# Side-chain substitutions in a minibinder against ribosomal protein uS9

The target was small ribosomal subunit protein uS9 from Geotalea uraniireducens.

Target sequence: MAAASFYGTGKRKSSIARVWLKPGTGVITVNHKTLDEYFGRETSKMVVKQPLELTENMGKFDIYVTVCGGGDSGQAGAIKHGITKALLEVDAALRGTLKKAGFVTRDSRIKERKKYGKKAARASFQFSKR

Starting binder sequence: SYEERGLRKFDEFQARLERLADLVEEKADSMSDERIERIIERIMELKSEANNAFLTVYENLNDPEIVQRALRRQTELIDQADELAEVLRNQ

Backbone model:
Amino acid sequence: MAAASFYGTGKRKSSIARVWLKPGTGVITVNHKTLDEYFGRETSKMVVKQPLELTENMGKFDIYVTVCGGGDSGQAGAIKHGITKALLEVDAALRGTLKKAGFVTRDSRIKERKKYGKKAARASFQFSKR
Amino acid sequence: SYEERGLRKFDEFQARLERLADLVEEKADSMSDERIERIIERIMELKSEANNAFLTVYENLNDPEIVQRALRRQTELIDQADELAEVLRNQ
């Protein structure tokens, strides 16, 4: 059975990165090369890893990237942005699992319904407390 | 190339997801909480399957039989997203 995978599109300047995550051992592949093979600068590699380090997810995912446009710094930033968005997808999948188990059904459904409803939900909350 | 075809199909699917999210937002007030939940679950299933279909293309570029099956799966998922969009438009 295939493991769940997650996706994010990242953009920085004229660079566009497509990022897929799946559970794994921390291998990062960029345009069919390892991270070290693709980026010569240590700062670019550090930028790519930042969202993984910040969320304590280093070594938990294998990460596949296609990136185009711009230069090295733009591409590293786009990949960072894409990894960040894909990690938000991981959180959403965990939230869905907890919802099926009944742990967050009530508040999560109300919040999600208002998210897809009219924009007045936030203003209505503040307004009604007067 | 197979990879380029897979990327184009994946981008097409991503565009469908954006449309589906817009439609859910537009139609939310005309649907029950239970229906909204089922639609969101279906969208998340389609997203996961589309990710896996593209990764199958990417990981198996040297096996045309596997790649072609995965490319067909991508087309099936695009079609399923279009069907869901039509269901939502009729809310």
């Amino acid at each position: 059975m295939a493991a769940a995978s997650f996706y994010g599109t990242g953009k920085r300047k004229s660079s566009i990165a497509r990022v897929w995550l799946k559970p794994g051992t921390g291998v990062i592949t960029v345009n069919h090369k390892t991270l070290d093979e693709y980026f010569g600068r240590e700062t670019s590699k550090m930028v790519v890893k930042q969202p993984l380090e910040l969320t304590e997810n280093m070594g938990k995912f294998d990460i596949y990237v296609t990136v185009c446009g711009g230069g090295d710094s733009g591409q590293a930033g786009a990949i960072k942005h894409g990894i960040t968005k894909a990690l938000l997808e991981v959180d959403a999948a965990l939230r869905g699992t907890l919802k099926k188990a009944g742990f967050v059904t009530r508040d999560s459904r109300i919040k999600e319904r208002k998210k897809y409803g009219k924009k007045a939900a936030r203003a209505s909350f503040q307004f009604s407390k007067r | 190339s197979y990879e380029e075809r897979g990327l184009r199909k994946f981008d097409e699917f991503q565009a469908r997801l954006e449309r589906l999210a817009d439609l859910v937002e537009e139609k939310a007030d005309s649907m029950s909480d239970e229906r909204i939940e089922r639609i969101i679950e279906r969208i998340m299933e389609l997203k996961s399957e589309a990710n896996n279909a593209f990764l199958t293309v990417y990981e198996n570029l040297n096996d045309p039989e596997i790649v072609q099956r995965a490319l067909r799966r991508q087309t099936e998922l695009i079609d399923q997203a279009d069907e869901l969009a039509e269901v939502l438009r009729n809310q």

All structures and all changes in binding described here were predicted by computation, and none was checked by experiment.

## Step 1: position 10

Substituting F to M at position 10 sent computed binding sharply down, so the starting sequence remained the working design. In the binder's first helix, F10 had rested against target Y7 and W20, two aromatic strand residues. The variant could not be placed reliably on the target, suggesting that in this sequence a flexible methionine was a poor stand-in for the flat ring.

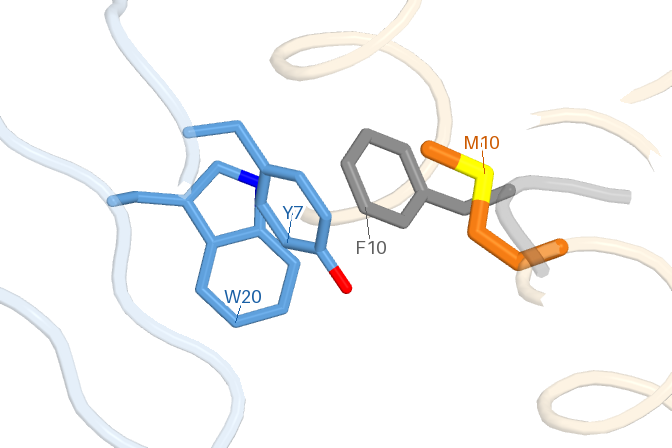
F to M at position 10 beside target Y7 and W20, with the old side chain gray, the new one orange and target residues blue. These views use one predicted model apiece and draw its polar contacts as dashes; the description keeps to bonds found in a majority of the models.

## Step 2: positions 25, 37, 47 and 54

This step combined E to L at position 25, E to F at 37, K to I at 47 and F to G at 54. Computed binding fell steeply, and the set was dropped. Binder E25 had lain against target Y116, E37 had grazed target K99, K47 had formed a salt bridge with target E89, and F54 had met target W20. No dependable binding arrangement emerged. Losing the charge pair or the ring could each have mattered, and glycine also tends to weaken helices.

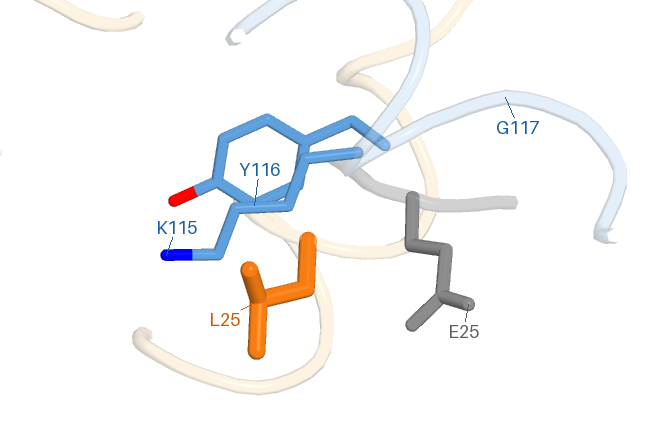
E to L at position 25, overlaid on the earlier design's pose, near target K115, Y116 and G117.

## Step 3: position 21

With A to E at position 21, computed binding went up, and the variant became the working design. Neither residue at this first-helix position kept a persistent contact with the target, so the contacts did not explain the gain. An added negative charge may have suited the target's many lysines and arginines.

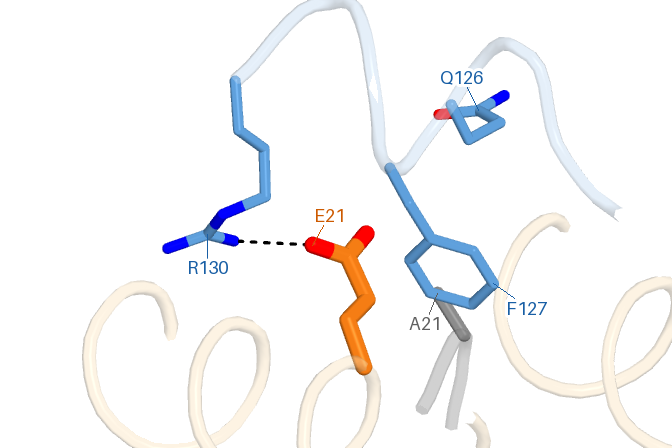
A to E at position 21, with target Q126, F127 and R130.

## Step 4: positions 11, 47 and 52

Together, D to T at position 11, K to Y at 47 and N to S at 52 brought computed binding far down and were discarded. Binder D11 and K47 had formed salt bridges with target R18 and E89, while N52 had hydrogen-bonded to target S5 and the backbone of A3. The variant's placement was uncertain. Neutral threonine and tyrosine cannot form salt bridges, a plausible cost, though no substitution was tested alone.

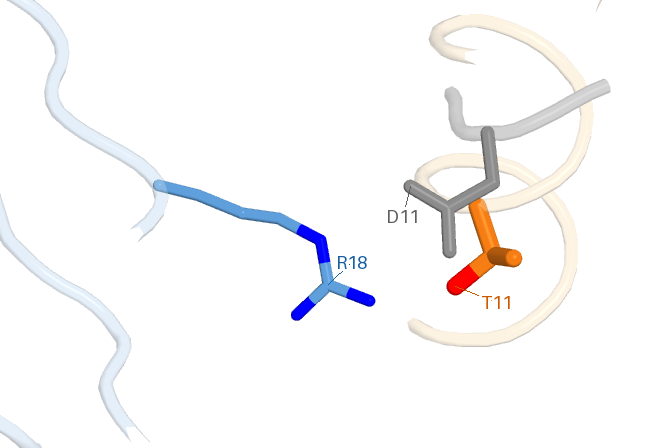
D to T at position 11, overlaid on the earlier design's pose, beside target R18.

## Step 5: positions 10, 28, 40 and 58

The substitutions were F to M at position 10, A to G at 28, I to L at 40 and Y to F at 58. Computed binding held about level, and the working design was retained.

The binder shifted, with M10 keeping the contacts to target Y7 and W20. Methionine's effect therefore seemed to depend on the surrounding sequence. Binder F58 lost tyrosine's hydrogen bonds to target H32 but added target T29 and T66 to its neighbors. Binder G28 and L40 gave up contacts with target K119 and Y116, respectively, while M44 reached target A93. Gains and losses may have canceled.

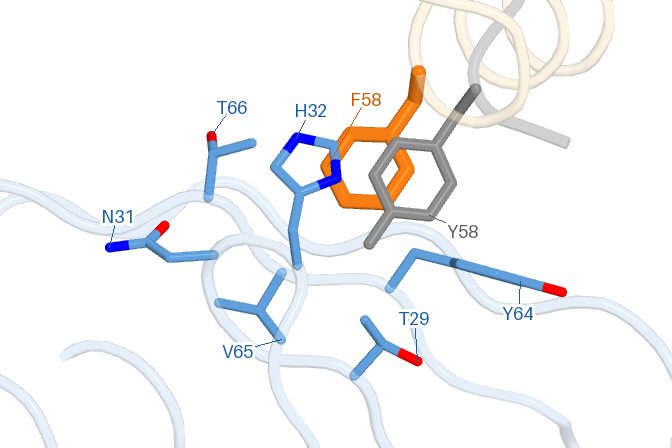
Y to F at position 58 among target T29, H32, Y64 and T66.

## Step 6: positions 3, 7, 28 and 58

Combining E to S at position 3, L to I at 7, A to K at 28 and Y to F at 58 drove computed binding down markedly. None was kept. In a shifted complex, binder S3 still hydrogen-bonded to target H32 but no longer lay against it, and F58 lacked tyrosine's hydrogen bonds to that residue. Binder I7 touched target R18 and T66, while K28 found no lasting partner. A looser hold on target H32 may have contributed, although F58 had been tolerated in step 5.

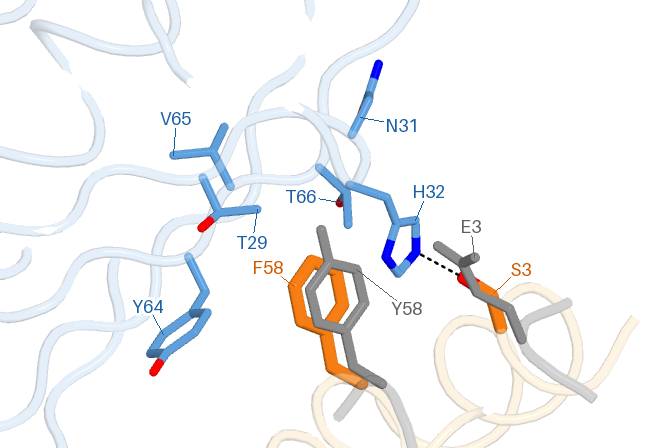
Y to F at position 58 and E to S at position 3, with target T29, H32 and Y64.

## Step 7: positions 10, 40 and 55

After F to H at position 10, I to L at 40 and L to I at 55, computed binding rose, and all three entered the working design. Binder H10 kept a flat ring against target Y7 and W20 while adding polar atoms. In the second helix, I55 preserved the contacts with target W20 and Y64 and also reached K22. Binder L40 lay against target S124 and F127 instead of Y116, and Y58 gained target T29. A closer fit along the target's strands was plausible, but the credit could not be divided.

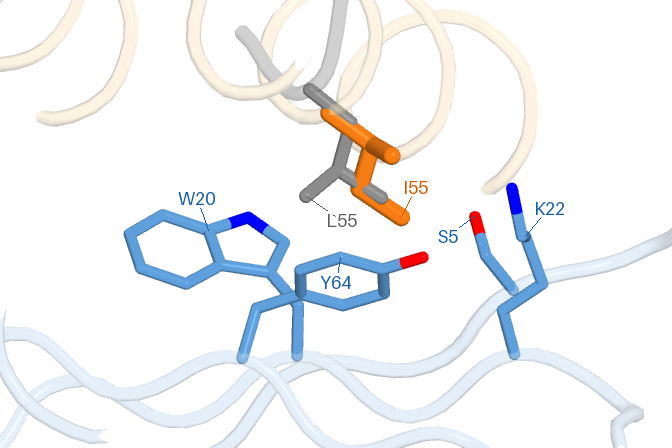
L to I at position 55, with target S5, W20, K22 and Y64.

## Step 8: position 58

On its own, Y to F at position 58 left computed binding essentially unchanged, and tyrosine stayed. Both rings sat against target T29, H32, Y64 and T66, but phenylalanine lacked the hydrogen bond to the backbone of target H32. The ring thus appeared to matter more than the hydroxyl, perhaps because such a bond only replaces one made with water.

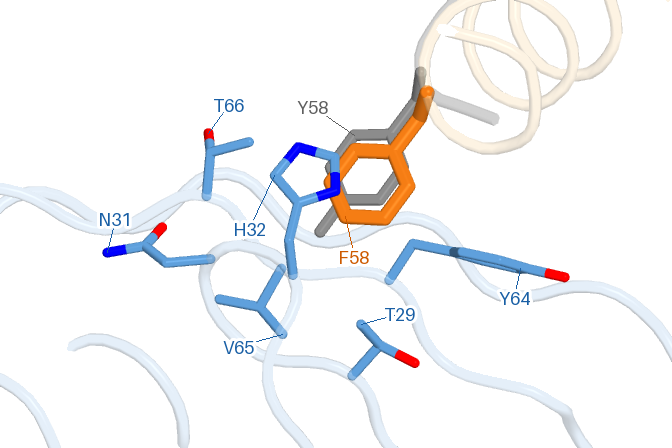
Y to F at position 58, with target T29, N31, H32, Y64, V65 and T66.

## Step 9: positions 14, 36, 48 and 57

Next came Q to Y at position 14, I to L at 36, S to W at 48 and V to I at 57. Computed binding went up, and the whole set was carried forward.

Binder S48 had only skimmed the target's N-terminal loop, whereas W48 spread across target M1 through A4 and made a backbone hydrogen bond to S5. A broad indole ring may suit these small alanines by covering surface that serine cannot. Binder Y14 kept the contact with target Y7, L36 moved from brushing target A123 to resting on K119, and position 57 still had no regular partner. Elsewhere, binder L7 reached target W20, E49 met target A2, and D33 formed a salt bridge with target K119. Any of these could have contributed.

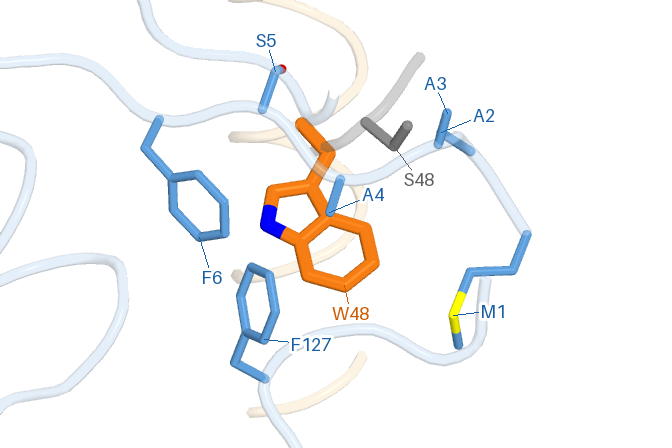
S to W at position 48, with target M1 through F6 and F127.

## Step 10: positions 21, 48 and 51

Computed binding went down heavily with E to A at position 21, W to S at 48 and N to I at 51, so the working design stood. Binder E21 had by now been hydrogen-bonding to target Y116, whereas A21 lay against target F125 and K129. Binder S48 hardly reached the N-terminal loop. Binder I51 touched target S5, F6, Y7 and W20 but lost asparagine's hydrogen bond to the S5 backbone.

The binder also moved, parting V24 and E25 from target Y116 and D33 from target K119. A new salt bridge from binder D29 to target R122 apparently did not compensate.

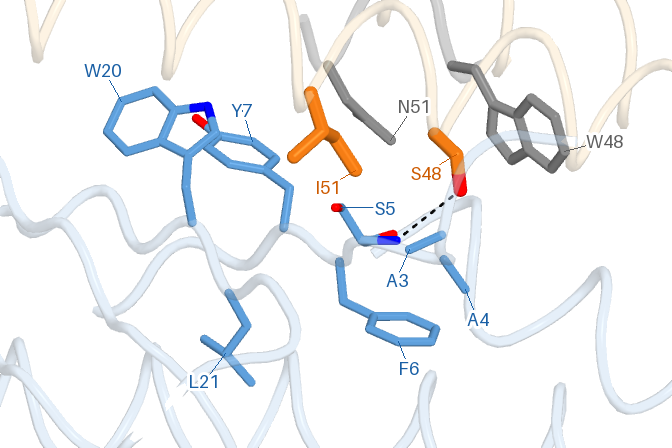
N to I at position 51 and W to S at position 48, with target A3 through Y7 and W20.

## Step 11: positions 24, 47 and 48

Making V to W at position 24, K to Y at 47 and W to F at 48 produced a large fall in computed binding, and the variant was set aside. Binder V24 had touched target Y116, K47 had paired with target E89, and W48 had covered the N-terminal loop. No trustworthy complex was predicted. As in steps 2 and 4, the charge at 47 was gone, which hinted at its importance, but it never changed alone.

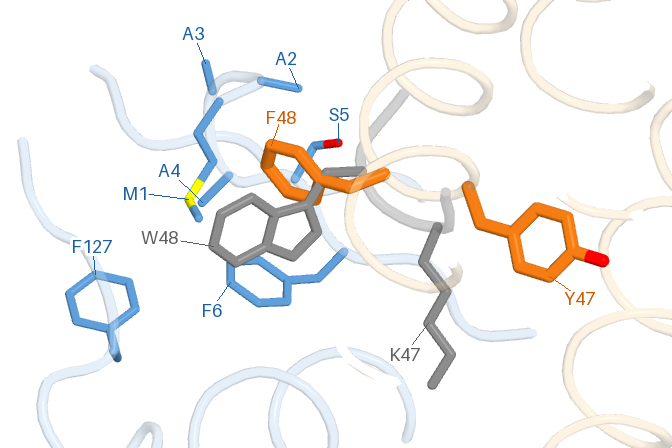
W to F at position 48 and K to Y at position 47, overlaid on the earlier design's pose, with target M1 through F6.

## Step 12: position 18

Substituting E to D at position 18 made no appreciable difference to computed binding and was not adopted. The shorter acid formed a salt bridge with target R113, where glutamate had had no stable partner. Exposed charge pairs often yield little, because both partners must give up water and mobility, and that may have applied here.

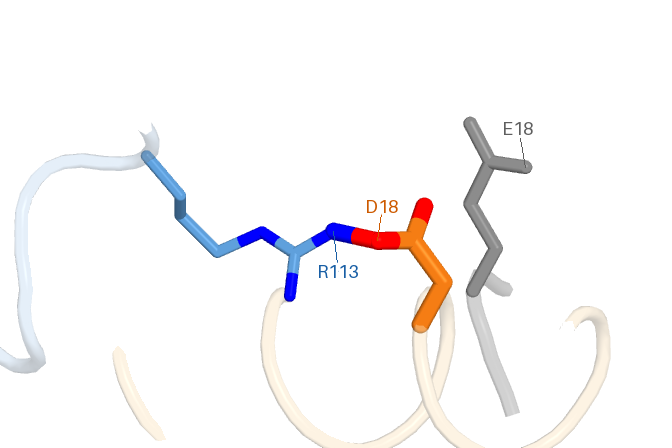
E to D at position 18 beside target R113.

## Step 13: position 7

With L to N at position 7, computed binding dropped a long way, and leucine was kept. Binder L7 had lain against target R18 and W20, while N7 retained only R18. Binder E3 also lost its hold on target H32, and H10 lost a hydrogen bond to target W20. New salt bridges from binder E21 to target R113 and from D22 to target K111 appeared. Even so, a polar amide seemed ill-suited to a spot bordered by tryptophan and the hydrocarbon part of arginine.

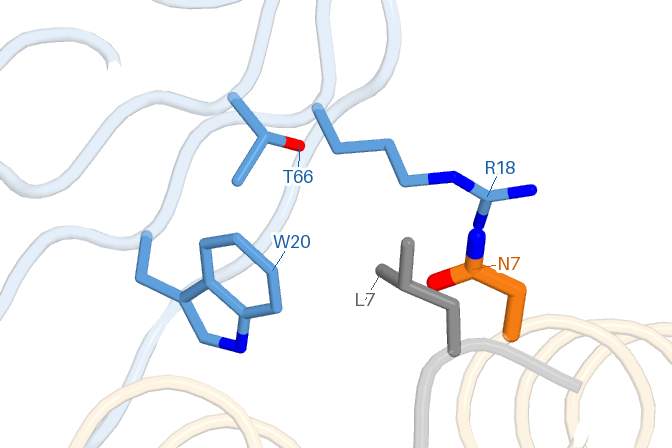
L to N at position 7, with target R18, W20 and T66.

## Step 14: position 7

Substituting L to D at position 7 pushed computed binding far down, leaving the working design as it was. Although aspartate could in principle pair with target R18, the variant had no credible placement. Together with step 13, this suggested that leucine's nonpolar contact with target R18 and W20 was worth more than a complementary charge.

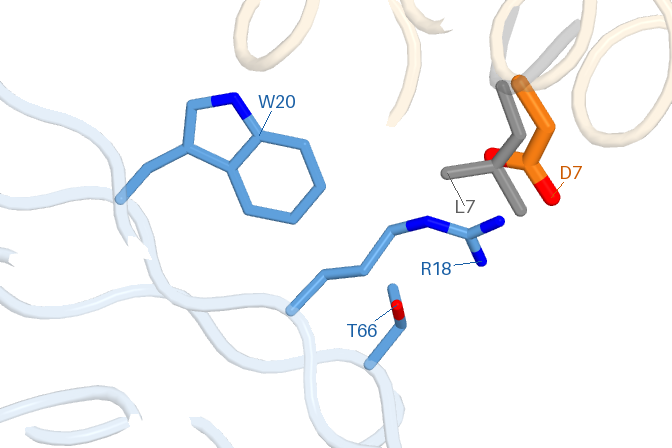
L to D at position 7, overlaid on the earlier design's pose, with target R18, W20 and T66.

## Step 15: positions 10, 21 and 48

This variant carried H to M at position 10, E to A at 21 and W to S at 48. Computed binding declined sharply, and it was not taken further. Binder M10 only brushed target W20, losing histidine's hydrogen bond there and its contact with target Y7. Binder A21 no longer met target Y116, and S48 hydrogen-bonded to target S5 without covering the loop.

The binder shifted and gained contacts, including a salt bridge from E41 to target K100, but again lost those from V24, E25 and D33 to target Y116 and K119. The same losses in step 10 pointed to the shared substitutions at 21 and 48, without separating them.

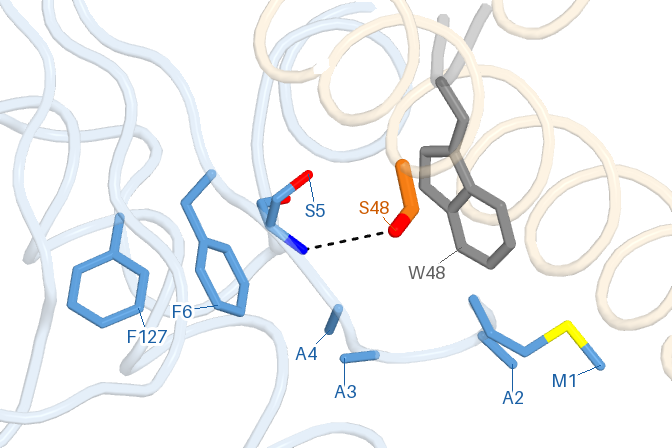
W to S at position 48, with target M1 through F6 and F127.

## Step 16: positions 29, 33, 49 and 51

The combination of D to S at position 29, D to F at 33, E to R at 49 and N to L at 51 took computed binding steeply down and was rejected. Binder D29 had had no consistent partner, but D33 had paired with target K119, E49 had touched target A2, and N51 had hydrogen-bonded to the target S5 backbone. The variant's position was unresolved. Losing these polar links, or making the binder more positive against a basic target, could have been responsible.

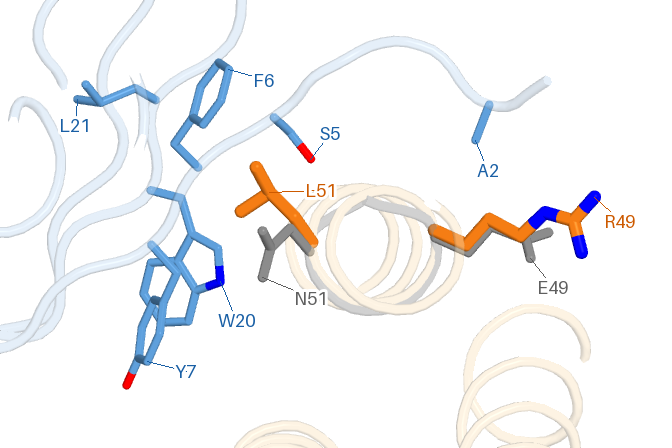
N to L at position 51 and E to R at position 49, overlaid on the earlier design's pose, with target A2, S5 and W20.

## Step 17: positions 3, 51 and 55

Following E to L at position 3, N to M at 51 and I to V at 55, computed binding went down substantially, and none was retained. Binder L3 lost the hydrogen bond to target H32 and scarcely touched it. Binder M51 lay against target F6 and W20 without bonding to the S5 backbone, and the smaller V55 kept target Y64 but lost W20 and K22.

Binder L61 gained target H32, but E21, E49 and N52 lost links to target Y116, A2 and A3, respectively. Nonpolar side chains seemed unable to replace the polar attachments, though the shortening at 55 could also have hurt.

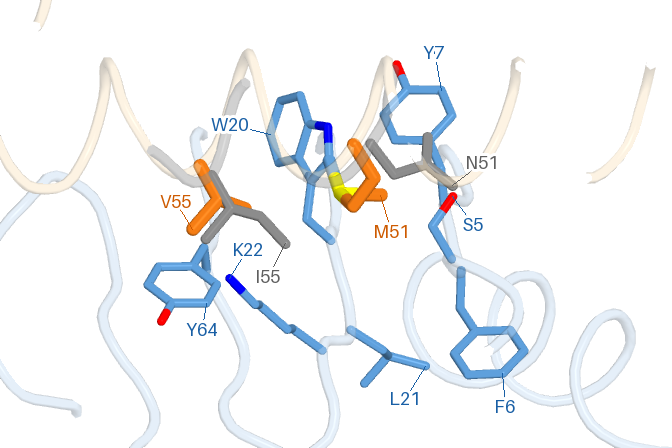
N to M at position 51 and I to V at position 55, with target S5, F6, W20, K22 and Y64.

## Step 18: positions 21, 49 and 59

Substituting E to Q at position 21, E to F at 49 and E to F at 59 caused a large drop in computed binding, so the glutamates stayed. Binder Q21 left target Y116 and only grazed target F127 and R130, while F49 kept the contact with target A2. Binder F59 still met target Y64 but lost the hydrogen bond to it and the salt bridge to target K22. Binder V24 and L40 also left target Y116, and Y58 lost a hydrogen bond to the target V65 backbone. Both specific bonds and overall negative charge may have mattered.

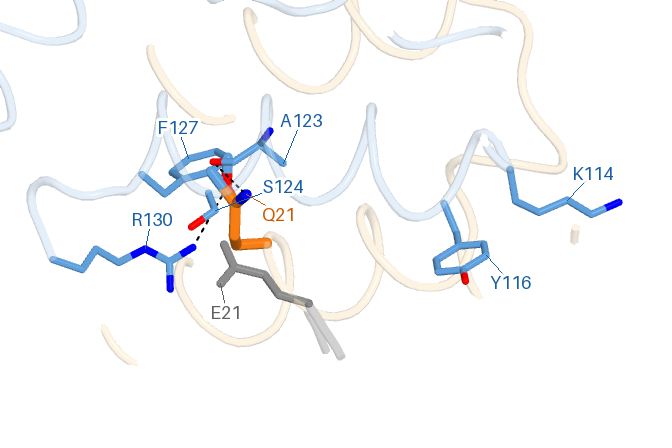
E to Q at position 21, with target K114, Y116, F127 and R130.

## Step 19: positions 24, 29 and 36

With V to F at position 24, D to N at 29 and L to K at 36, computed binding stayed about the same, and the working design was not replaced. Binder F24 touched target Y116 as valine had, and position 29 remained without a steady partner. Binder K36 lost leucine's contact with target K119, and the salt bridge from D33 to that lysine disappeared. The contacts at target K119 therefore seemed dispensable, unless the larger ring at 24 offset their loss.

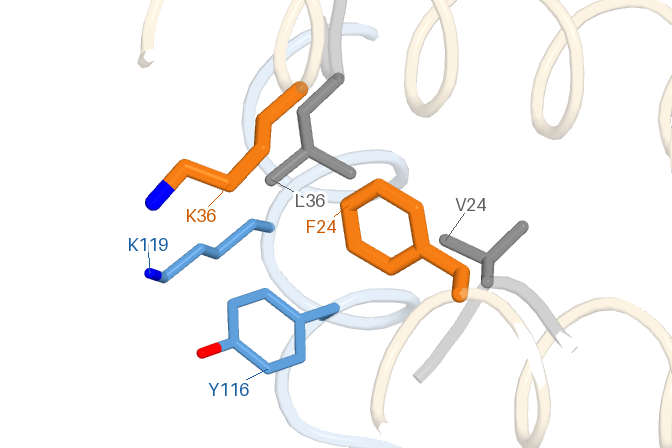
L to K at position 36 and V to F at position 24, with target Y116 and K119.

## The resulting design and the target's preferences

The best design was the one from step 9, which also carried the substitutions from steps 3 and 7. Its computed binding was far above that of the starting sequence, and its interface was predicted with confidence.

Final binder sequence: SYEERGLRKHDEFYARLERLEDLVEEKADSMSDERLERILERIMELKWEANNAFITIYENLNDPEIVQRALRRQTELIDQADELAEVLRNQ

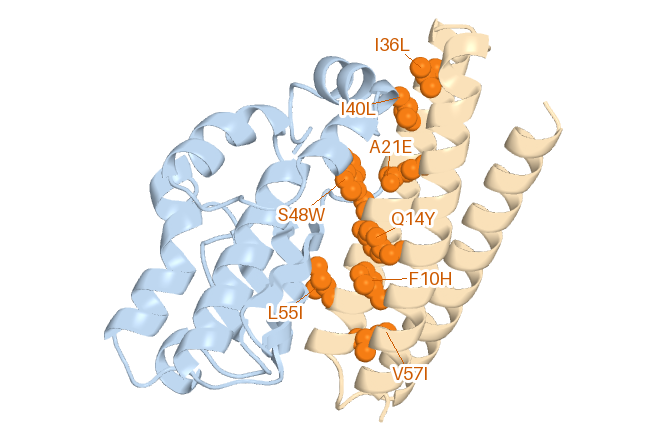
The whole final complex, with the target pale blue, the binder pale orange and side chains that differ from the start as orange spheres.

The predictions favored a binder that surrounded target W20 and its neighboring strand residues with nonpolar and aromatic side chains. These were leucine at binder position 7, a ring such as histidine at 10, phenylalanine at 54, isoleucine at 55 and either tyrosine or phenylalanine at 58. Y14 extended this surface over target Y7, and the large ring of W48 covered the N-terminal loop.

Around that core, the predictions favored polar partners: binder E3 for target H32, N51 and N52 for the loop around target S5, and E21 for target Y116. They also favored keeping binder D11, K47 and E59 opposite target R18, E89 and K22. Most of these preferences came from grouped substitutions, so they were less certain than the results at positions 7, 21 and 58.

The clearest thing to avoid was a small polar or acidic residue at position 7. Designs also fared badly in the predictions when they made position 51 nonpolar, shrank W48 or removed the charge at 21 or 47, always alongside other substitutions. An extra salt bridge was not enough by itself to raise computed binding.